A binder for this site on rubrerythrin from Brevibacillus faces a mixed chemical problem. The surface is largely helical, and it sets leucine, valine, isoleucine and tryptophan among acidic and basic side chains. Covering the nonpolar groups can pay, but burying a charge without a partner usually carries a cost.

Target sequence: MYGYPVNYVHWPLPVQDGGRRRAVDTTDRSLAAEILQAVHREERAGNFYTRLAELAPTENVKVLITIIKDERLKHLQNFSQLYSRLTGREPQLLREPVPAPESFQRGVELAIRDELEAVDSYRDIVERATDPRIRRAFQRAAEDEQRHSTWYANILLSQGSS

The starting binder is a nanobody: DVQLVESGGGLVQPGGSLRLSCAASESGIRDHTMAWYRQGPGEQRELVAVIGSSGLAAYADSVKGRFTISRDNAKNMVYLLMSNLRPEDTAVYYCNRNTGDPWGQGTQVTVSS

Here is the predicted structure of the unmutated complex.
Amino acid sequence: MYGYPVNYVHWPLPVQDGGRRRAVDTTDRSLAAEILQAVHREERAGNFYTRLAELAPTENVKVLITIIKDERLKHLQNFSQLYSRLTGREPQLLREPVPAPESFQRGVELAIRDELEAVDSYRDIVERATDPRIRRAFQRAAEDEQRHSTWYANILLSQGSS
Amino acid sequence: DVQLVESGGGLVQPGGSLRLSCAASESGIRDHTMAWYRQGPGEQRELVAVIGSSGLAAYADSVKGRFTISRDNAKNMVYLLMSNLRPEDTAVYYCNRNTGDPWGQGTQVTVSS
């Protein structure tokens, strides 16, 4: 975990809304579990993109995939901090190797699918979260993942062109 | 939301150079991937260059070797140095921080003899 504090988490804000108190109580445990799943998704994606970058047909494509991987790593760090804030515990990372794809083209197709699944998952978290720090982090991540899917799609199309 | 203001466009001859600037109005760009896009008449907006927060940069095939994207986080600036310009580079150029930010007005680049 990169570990330095950012401004969006430096003050406590009491929530004094009777109706919202019930909603917050209902979601705390399941939201923590979903954030942990997001941590693991970002970890797996980073490991997979390391393998995918090794198969890239050009240095330029390798760099683009590396930029995407670095953004997934930032999500991993941000989600880990949110998980720790909610639970008082550090998330346990899987640290498992991820198989290389059968081909670069297949790897990009899998990446597009994972990026779009992440968009949907993170939007669901935004809809359920009441803490503005959680909402901001997952909204930003969903936007990043949508952009990543577009960039991967462009890579795939350029590979099919002669 | 951050406002991004593009500048530096103009009319140049083929083979010429221009340096585009993108100024962020409020918050820093330090933690963001920044990109330049362009849109020619009747075309979809296309990615031209991207620079990650670490400074790694990637380019569209059509501009690689001729364009250089750079960033100055302290000044909240992103640049696109365009060299050896061609008529097909004619477009409105936009910078963007992520897909949720509103697009700016852009800056027109016209390459014509």

All structures and binding effects here are computed estimates, and none has been tested by experiment. Residues are numbered sequentially along each chain, without an antibody numbering scheme. Mutations are always in the binder, and each design is built on and compared with the best design so far.

Does T33S, in CDR1, weaken binding?

Result: No, predicted binding looks about the same. Serine keeps the hydroxyl of threonine and the hydrogen bond to target E71, and adds a backbone hydrogen bond to that residue. The backbone of binder R97 also bonds to target R147. The lost methyl group seems to matter little here, but with no clear gain, the starting design stays.

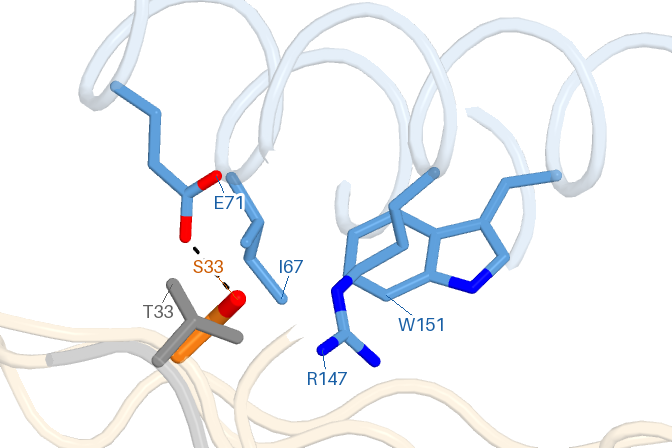
T33S beside target I67, E71, R147 and W151, with the old side chain in gray, the new one in orange and target residues in blue. Here and below, any dashes link polar atoms that lie close in one sampled model; the text follows the consensus of the predictions, so the two can differ.

What verdict would you give S53G with A57T, both in CDR2?

Result: Unfavourable; predicted binding goes down. Binder S53 only grazes target K74, and glycine makes no steady contact. At position 57, faint contacts with target V63 and I67 give way to faint ones with N60 and V63. Such small changes do not explain the decline, and neither mutation is kept.

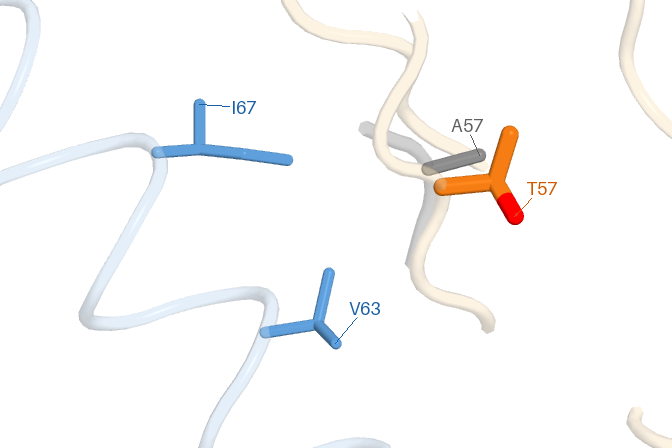
A57T with target V63 and I67.

After the V50G mutation in CDR2, does binding go down?

Result: Yes, it is predicted to fall sharply, and no reliable bound arrangement emerges. Binder V50 rests against target W151. Glycine has no side chain to cover that ring, so the likely cause is lost nonpolar packing, perhaps along with a looser backbone. Valine stays.

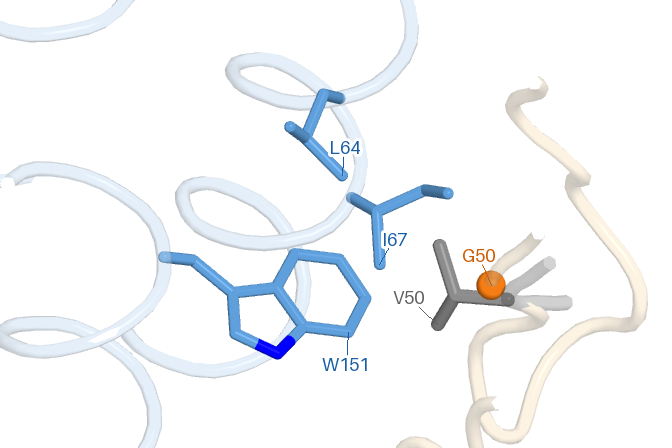
V50G near target L64, I67 and W151.

If A58I and Y59H, in CDR2, were the only differences from the best design so far, would binding remain the same?

Result: No, it would be expected to drop steeply, and the model cannot place the binder with confidence. Binder A58 lies against target L64, while Y59 bonds to target N60 through its backbone. Isoleucine may crowd a spot that suits alanine, but histidine could share the blame. Both are discarded.

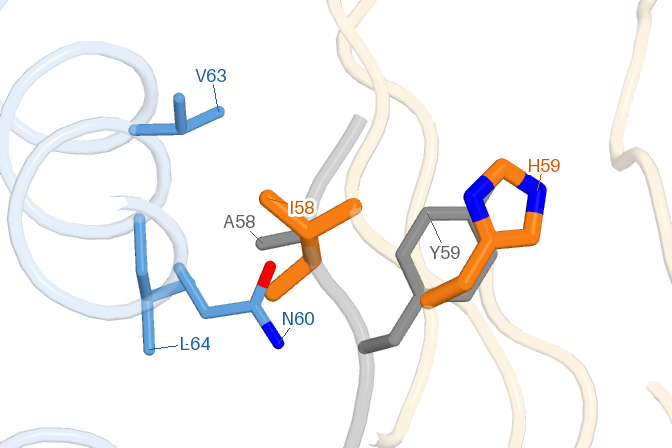
A58I and Y59H with target N60, V63 and L64.

Does L56T, in CDR2, weaken binding?

Result: Yes, the predicted loss is large. Leucine packs against target T66 and I67, whereas the shorter, more polar threonine only brushes V63 and I67. A new backbone hydrogen bond from binder R97 to target R147 does not make up for it. This patch appears to need a nonpolar side chain with some reach, and leucine stays.

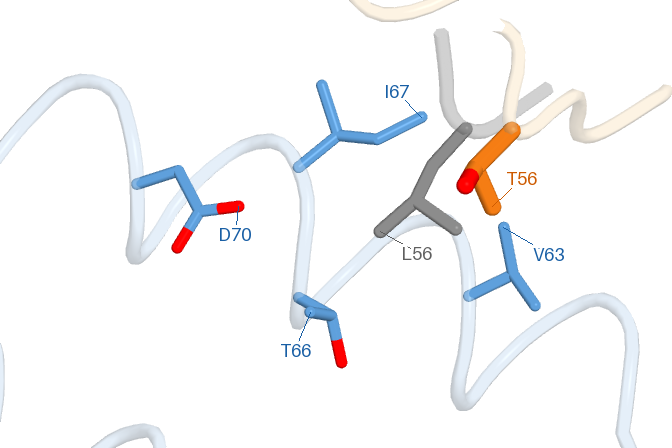
L56T beside target V63, T66, I67 and D70.

How would you judge S54Q together with L56I, both in CDR2?

Result: Unfavourable; modelled binding declines. Isoleucine still packs on target T66 and I67 and adds V63, while glutamine loses the faint contact that serine has with target D70. The contacts offer no clear explanation. Branching close to the backbone, which isoleucine shares with threonine, may fit position 56 poorly, but S54Q could be responsible. Neither is kept.

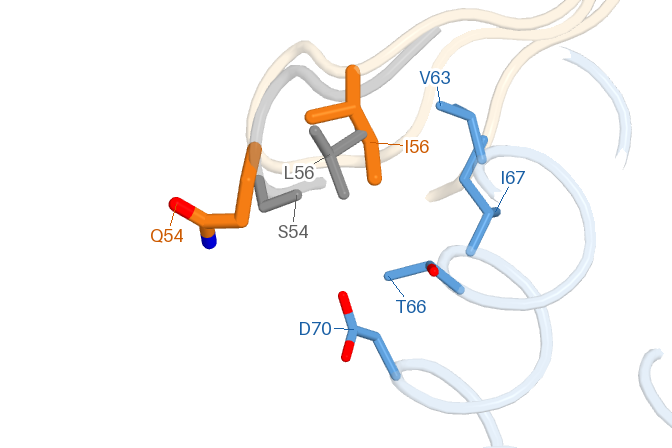
L56I and S54Q with target V63, T66, I67 and D70.

With Y59Q in CDR2 and N98S in CDR3, does binding go down?

Result: No, it is predicted to go up. Position 59 keeps its backbone hydrogen bond to target N60. At position 98, asparagine packing on target R147 gives way to serine bonding to target E143, a natural pairing of hydroxyl and carboxylate.

Elsewhere, binder T33 gains a backbone bond to target R147 and packing on W151, and binder V50 reaches target L64, although binder K64 leaves target N60. The interface seems to settle more snugly, but the credit cannot be divided between the mutations. Both are carried forward in the new best design so far.

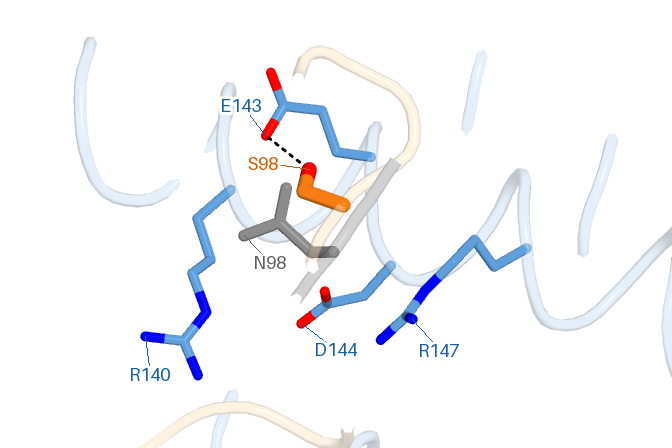
N98S among target R140, E143, D144 and R147.

Would binding stay the same with V50R and the CDR3 mutation G100I?

Result: No, it is predicted to fall a long way, with no trustworthy pose. Binder V50 now touches target L64, I67 and W151, a nonpolar pocket that probably accepts a charge badly. Binder G100 scarcely meets target E143, but replacing a glycine can strain a loop, so either change could contribute. Both are dropped.

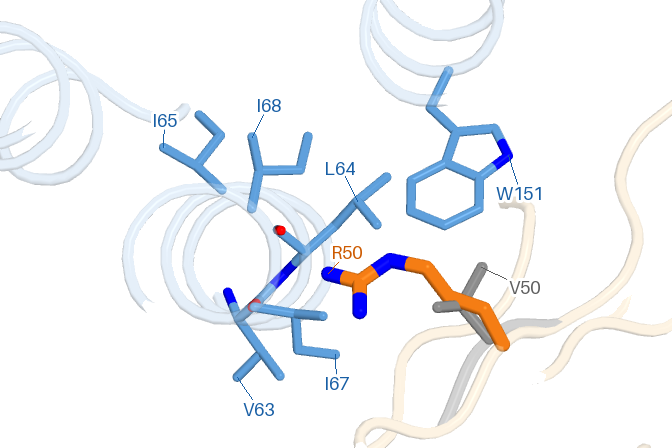
V50R, laid onto the earlier design's pose, among target V63, L64, I65, I67, I68 and W151.

Does S53D, in CDR2, weaken binding?

Result: No, the model has it strengthening binding. In the best design so far, binder S53 forms a hydrogen bond with target K74. Aspartate turns this into a salt bridge, and the attraction of opposite charges is the likely source of the gain. S53D is the only change, so it earns the credit and is carried forward.

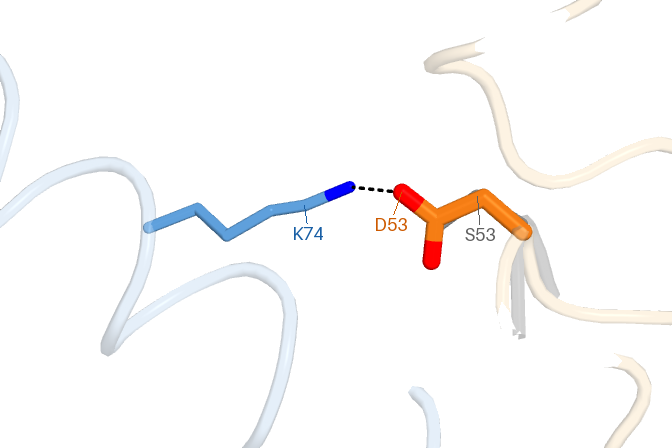
S53D and target K74.

What is your verdict on T33Q with A35G, both in CDR1?

Result: Unfavourable; computed binding goes down. Binder T33 bonds to target E71 and, through its backbone, to R147, and it packs on W151. Glutamine bonds to target R147 and the backbone of I67 and packs on I67, E71 and W151, but gives up the E71 bond. Glycine at 35 keeps only the faint W151 contact, losing alanine's light touch on R147.

Binder L47 gains contacts with target N154, yet binder V50, N96 and T99 lose theirs with target I67, R147 and E143, respectively. The longer glutamine may fit at its neighbours' expense, though the glycine could also matter. The pair is not kept.

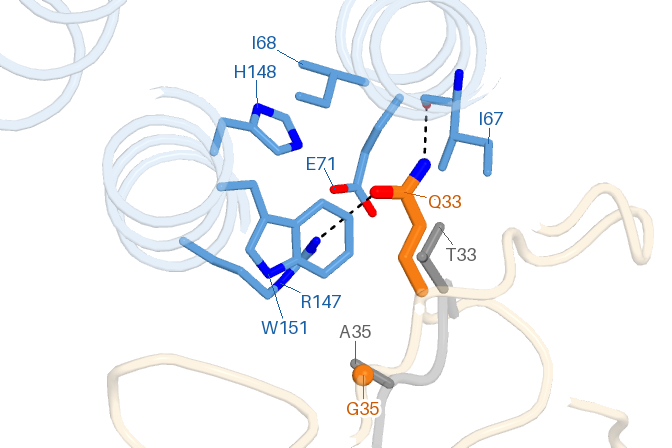
T33Q and A35G with target I67, I68, E71, R147, H148 and W151.

After T33A and S98L, does binding decrease?

Result: Yes, heavily in the prediction, which finds no dependable pose. Each mutation removes a hydroxyl from a residue bonded to a target glutamate, E71 for binder T33 and E143 for binder S98. Leucine also brings nonpolar bulk to a charged area. Either could be the main cause, and both are discarded.

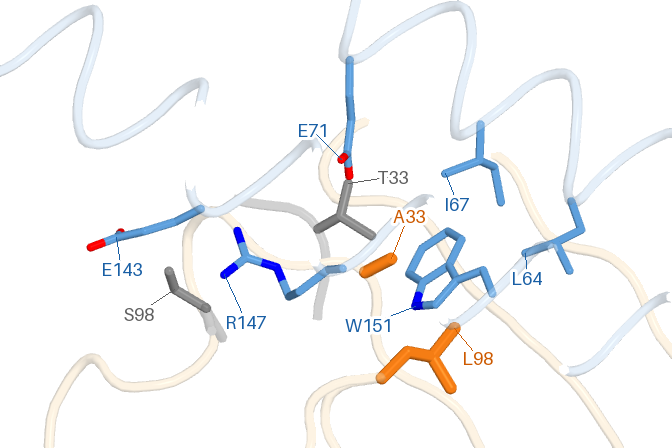
T33A and S98L with target L64, I67, E71, E143, R147 and W151.

If V50F and G100D were the only changes, would binding hold steady?

Result: No, a large decrease is expected, and the binder has no convincing placement. Phenylalanine looks chemically suited to target L64, I67 and W151, though it needs more room than valine. Aspartate at 100 replaces a flexible glycine and may put a negative charge near target E143. This pair cannot show whether a ring is acceptable at 50, and it is set aside.

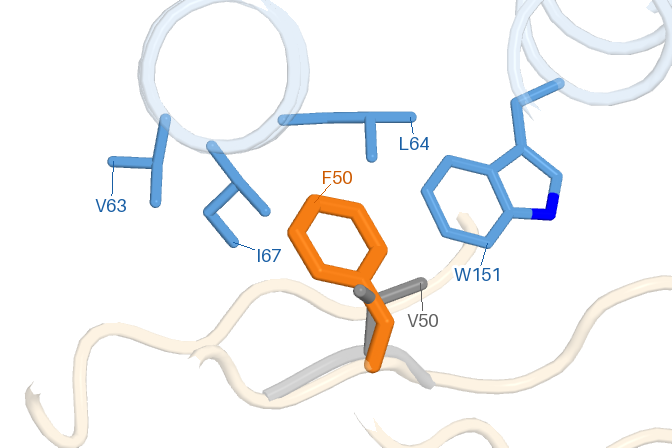
V50F, superimposed on the earlier design's pose, with target V63, L64, I67 and W151.

Do A35W in CDR1 and R97D in CDR3 weaken binding?

Result: Yes, by a wide margin in the model. Tryptophan packs on target R147 and W151, which alanine hardly reaches. However, position 97 loses its backbone bond to R147, and D97 forms no salt bridge in its place. Binder D31 loses its backbone bond to target R140, and binder T33 its hold on R147 and W151. The large ring may push CDR1 away, although the charge reversal could also disturb the fit. Neither is kept.

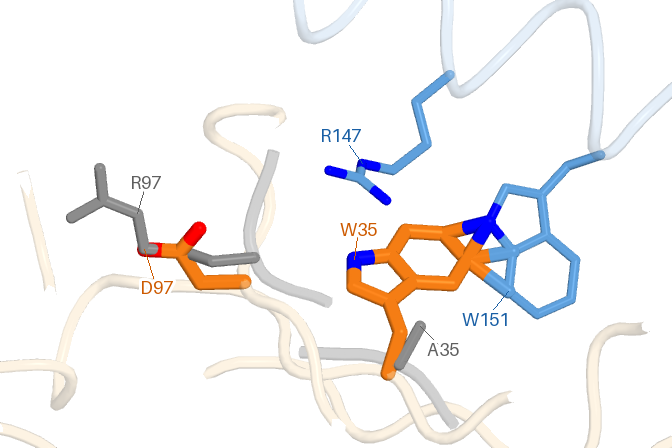
A35W and R97D beside target R147 and W151.

What verdict would you give T33P with V50Y?

Result: Favourable; predicted binding goes up. Proline gives up the hydrogen bonds and W151 contact of threonine and packs on target I67, E71 and R147. Tyrosine keeps valine's packing on target L64 and W151, trades I67 for V63, and bonds to the backbone of target N60.

Binder A35 now packs on target W151, and binder L47 gains packing and a backbone bond with target N154. Lost are the backbone bond from binder D31 to target K74 and the packing of binder L56 on target I67 and binder A58 on target L64. Tyrosine plausibly fills the pocket while anchoring its hydroxyl, and proline may stiffen CDR1, but neither is tested alone. Both are carried forward.

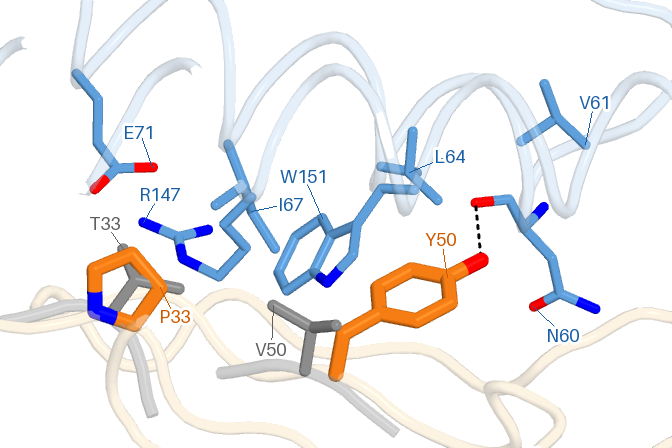
V50Y and T33P with target N60, V61, L64, I67, E71, R147 and W151.

With the Y50R mutation, does binding go down?

Result: Yes, the computed drop is severe, and the binder adopts a different pose. Arginine packs on target V63, T66 and I67 and forms a salt bridge with D70, abandoning tyrosine's contacts with N60, L64 and W151. The charge seems to find a partner only by leaving the pocket, in line with the earlier design containing V50R. Tyrosine stays.

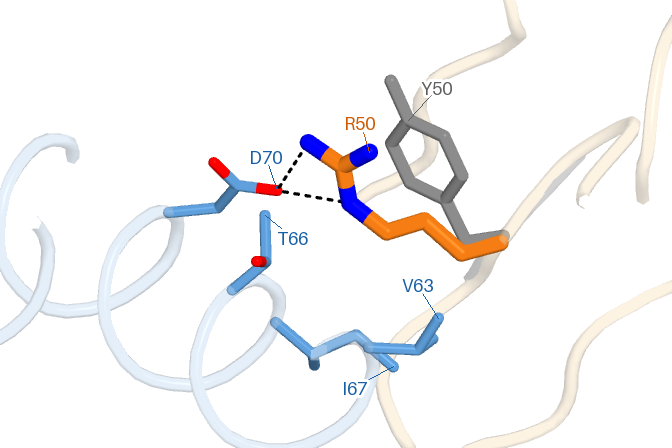
Y50R with target V63, T66, I67 and D70, the old binder laid onto the new pose.

If A58G were the only difference, would binding remain the same?

Result: Yes, it is predicted to stay roughly level. Alanine packs on target N60 and V63, which glycine only skims. Binder D61 loses its contacts with target T58 and N60, while binder T99 gains packing on target E143. The methyl group appears dispensable, but removing it brings no clear benefit, so alanine remains.

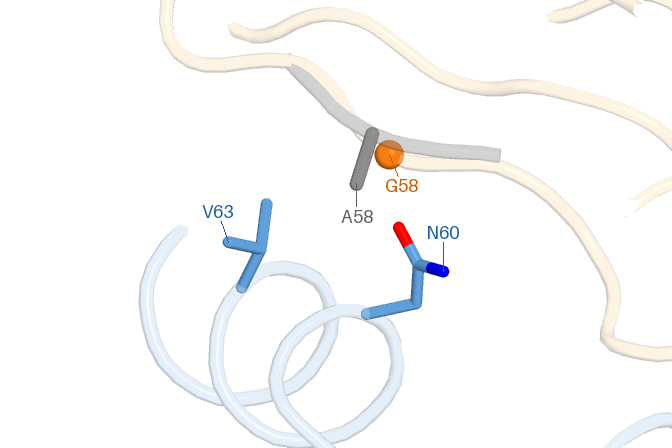
A58G beside target N60 and V63.

Do D31I, in CDR1, and Y50T weaken binding?

Result: Yes, greatly according to the model, which settles on no credible pose. Threonine is probably too short to reproduce tyrosine's bond to target N60 and its packing on V63, L64 and W151. Binder D31 bonds to target R140 through its backbone, but isoleucine also removes a negative charge near that arginine. The two effects cannot be separated, and both mutations are dropped.

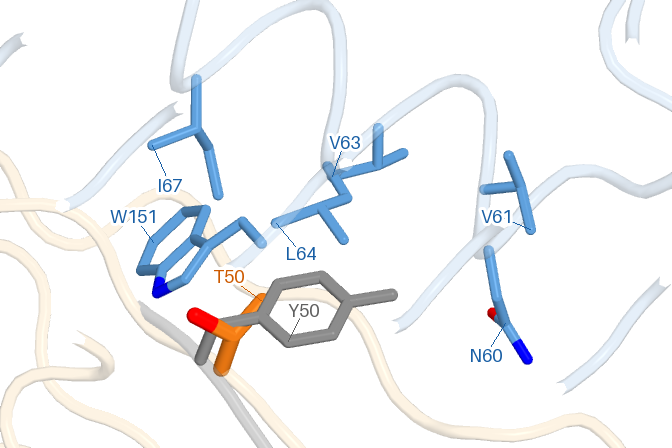
Y50T among target N60, V61, V63, L64, I67 and W151.

The best design overall carries T33P, V50Y, S53D, Y59Q and N98S. It is predicted to bind far better than the starting nanobody, with a confidently modelled interface.

Final sequence: DVQLVESGGGLVQPGGSLRLSCAASESGIRDHPMAWYRQGPGEQRELVAYIGDSGLAAQADSVKGRFTISRDNAKNMVYLLMSNLRPEDTAVYYCNRSTGDPWGQGTQVTVSS

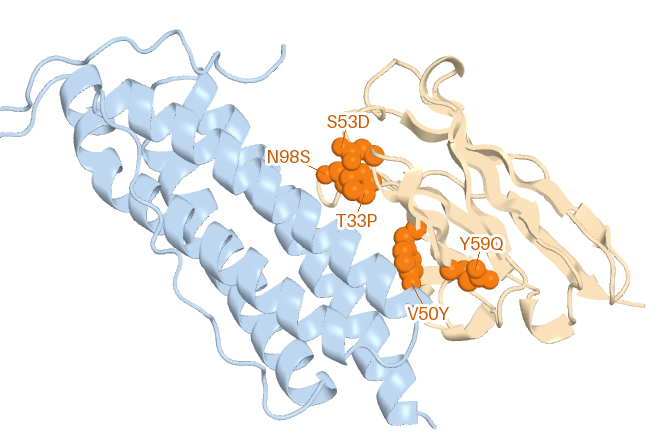
The whole final complex, with the target in pale blue, the binder in pale orange and side chains that differ from the start as orange spheres.

For this target, the predictions favour a nonpolar centre bordered by matched polar contacts. Binder position 50 needs an uncharged side chain that covers target L64 and W151. Tyrosine, which also reaches the backbone of target N60, does best when paired with proline at 33 against target I67, E71 and R147. Binder A35, Y37 and L47 complete the setting around W151, and leucine is preferred at 56, against target V63 and T66.

At the border, the models favour aspartate at 53 facing target K74, the clearest gain from a single mutation. They also favour serine at 98 facing target E143, introduced together with glutamine at 59, whose backbone holds target N60. Binder D31 and H32 engage target R140.

The clearest things to avoid are glycine or arginine at 50 and threonine at 56. Added bulk at 35 or 58 and replacement of G100 also look risky, though that evidence comes only from paired mutations. A new contact counts for little in these predictions when it costs the binder its established fit.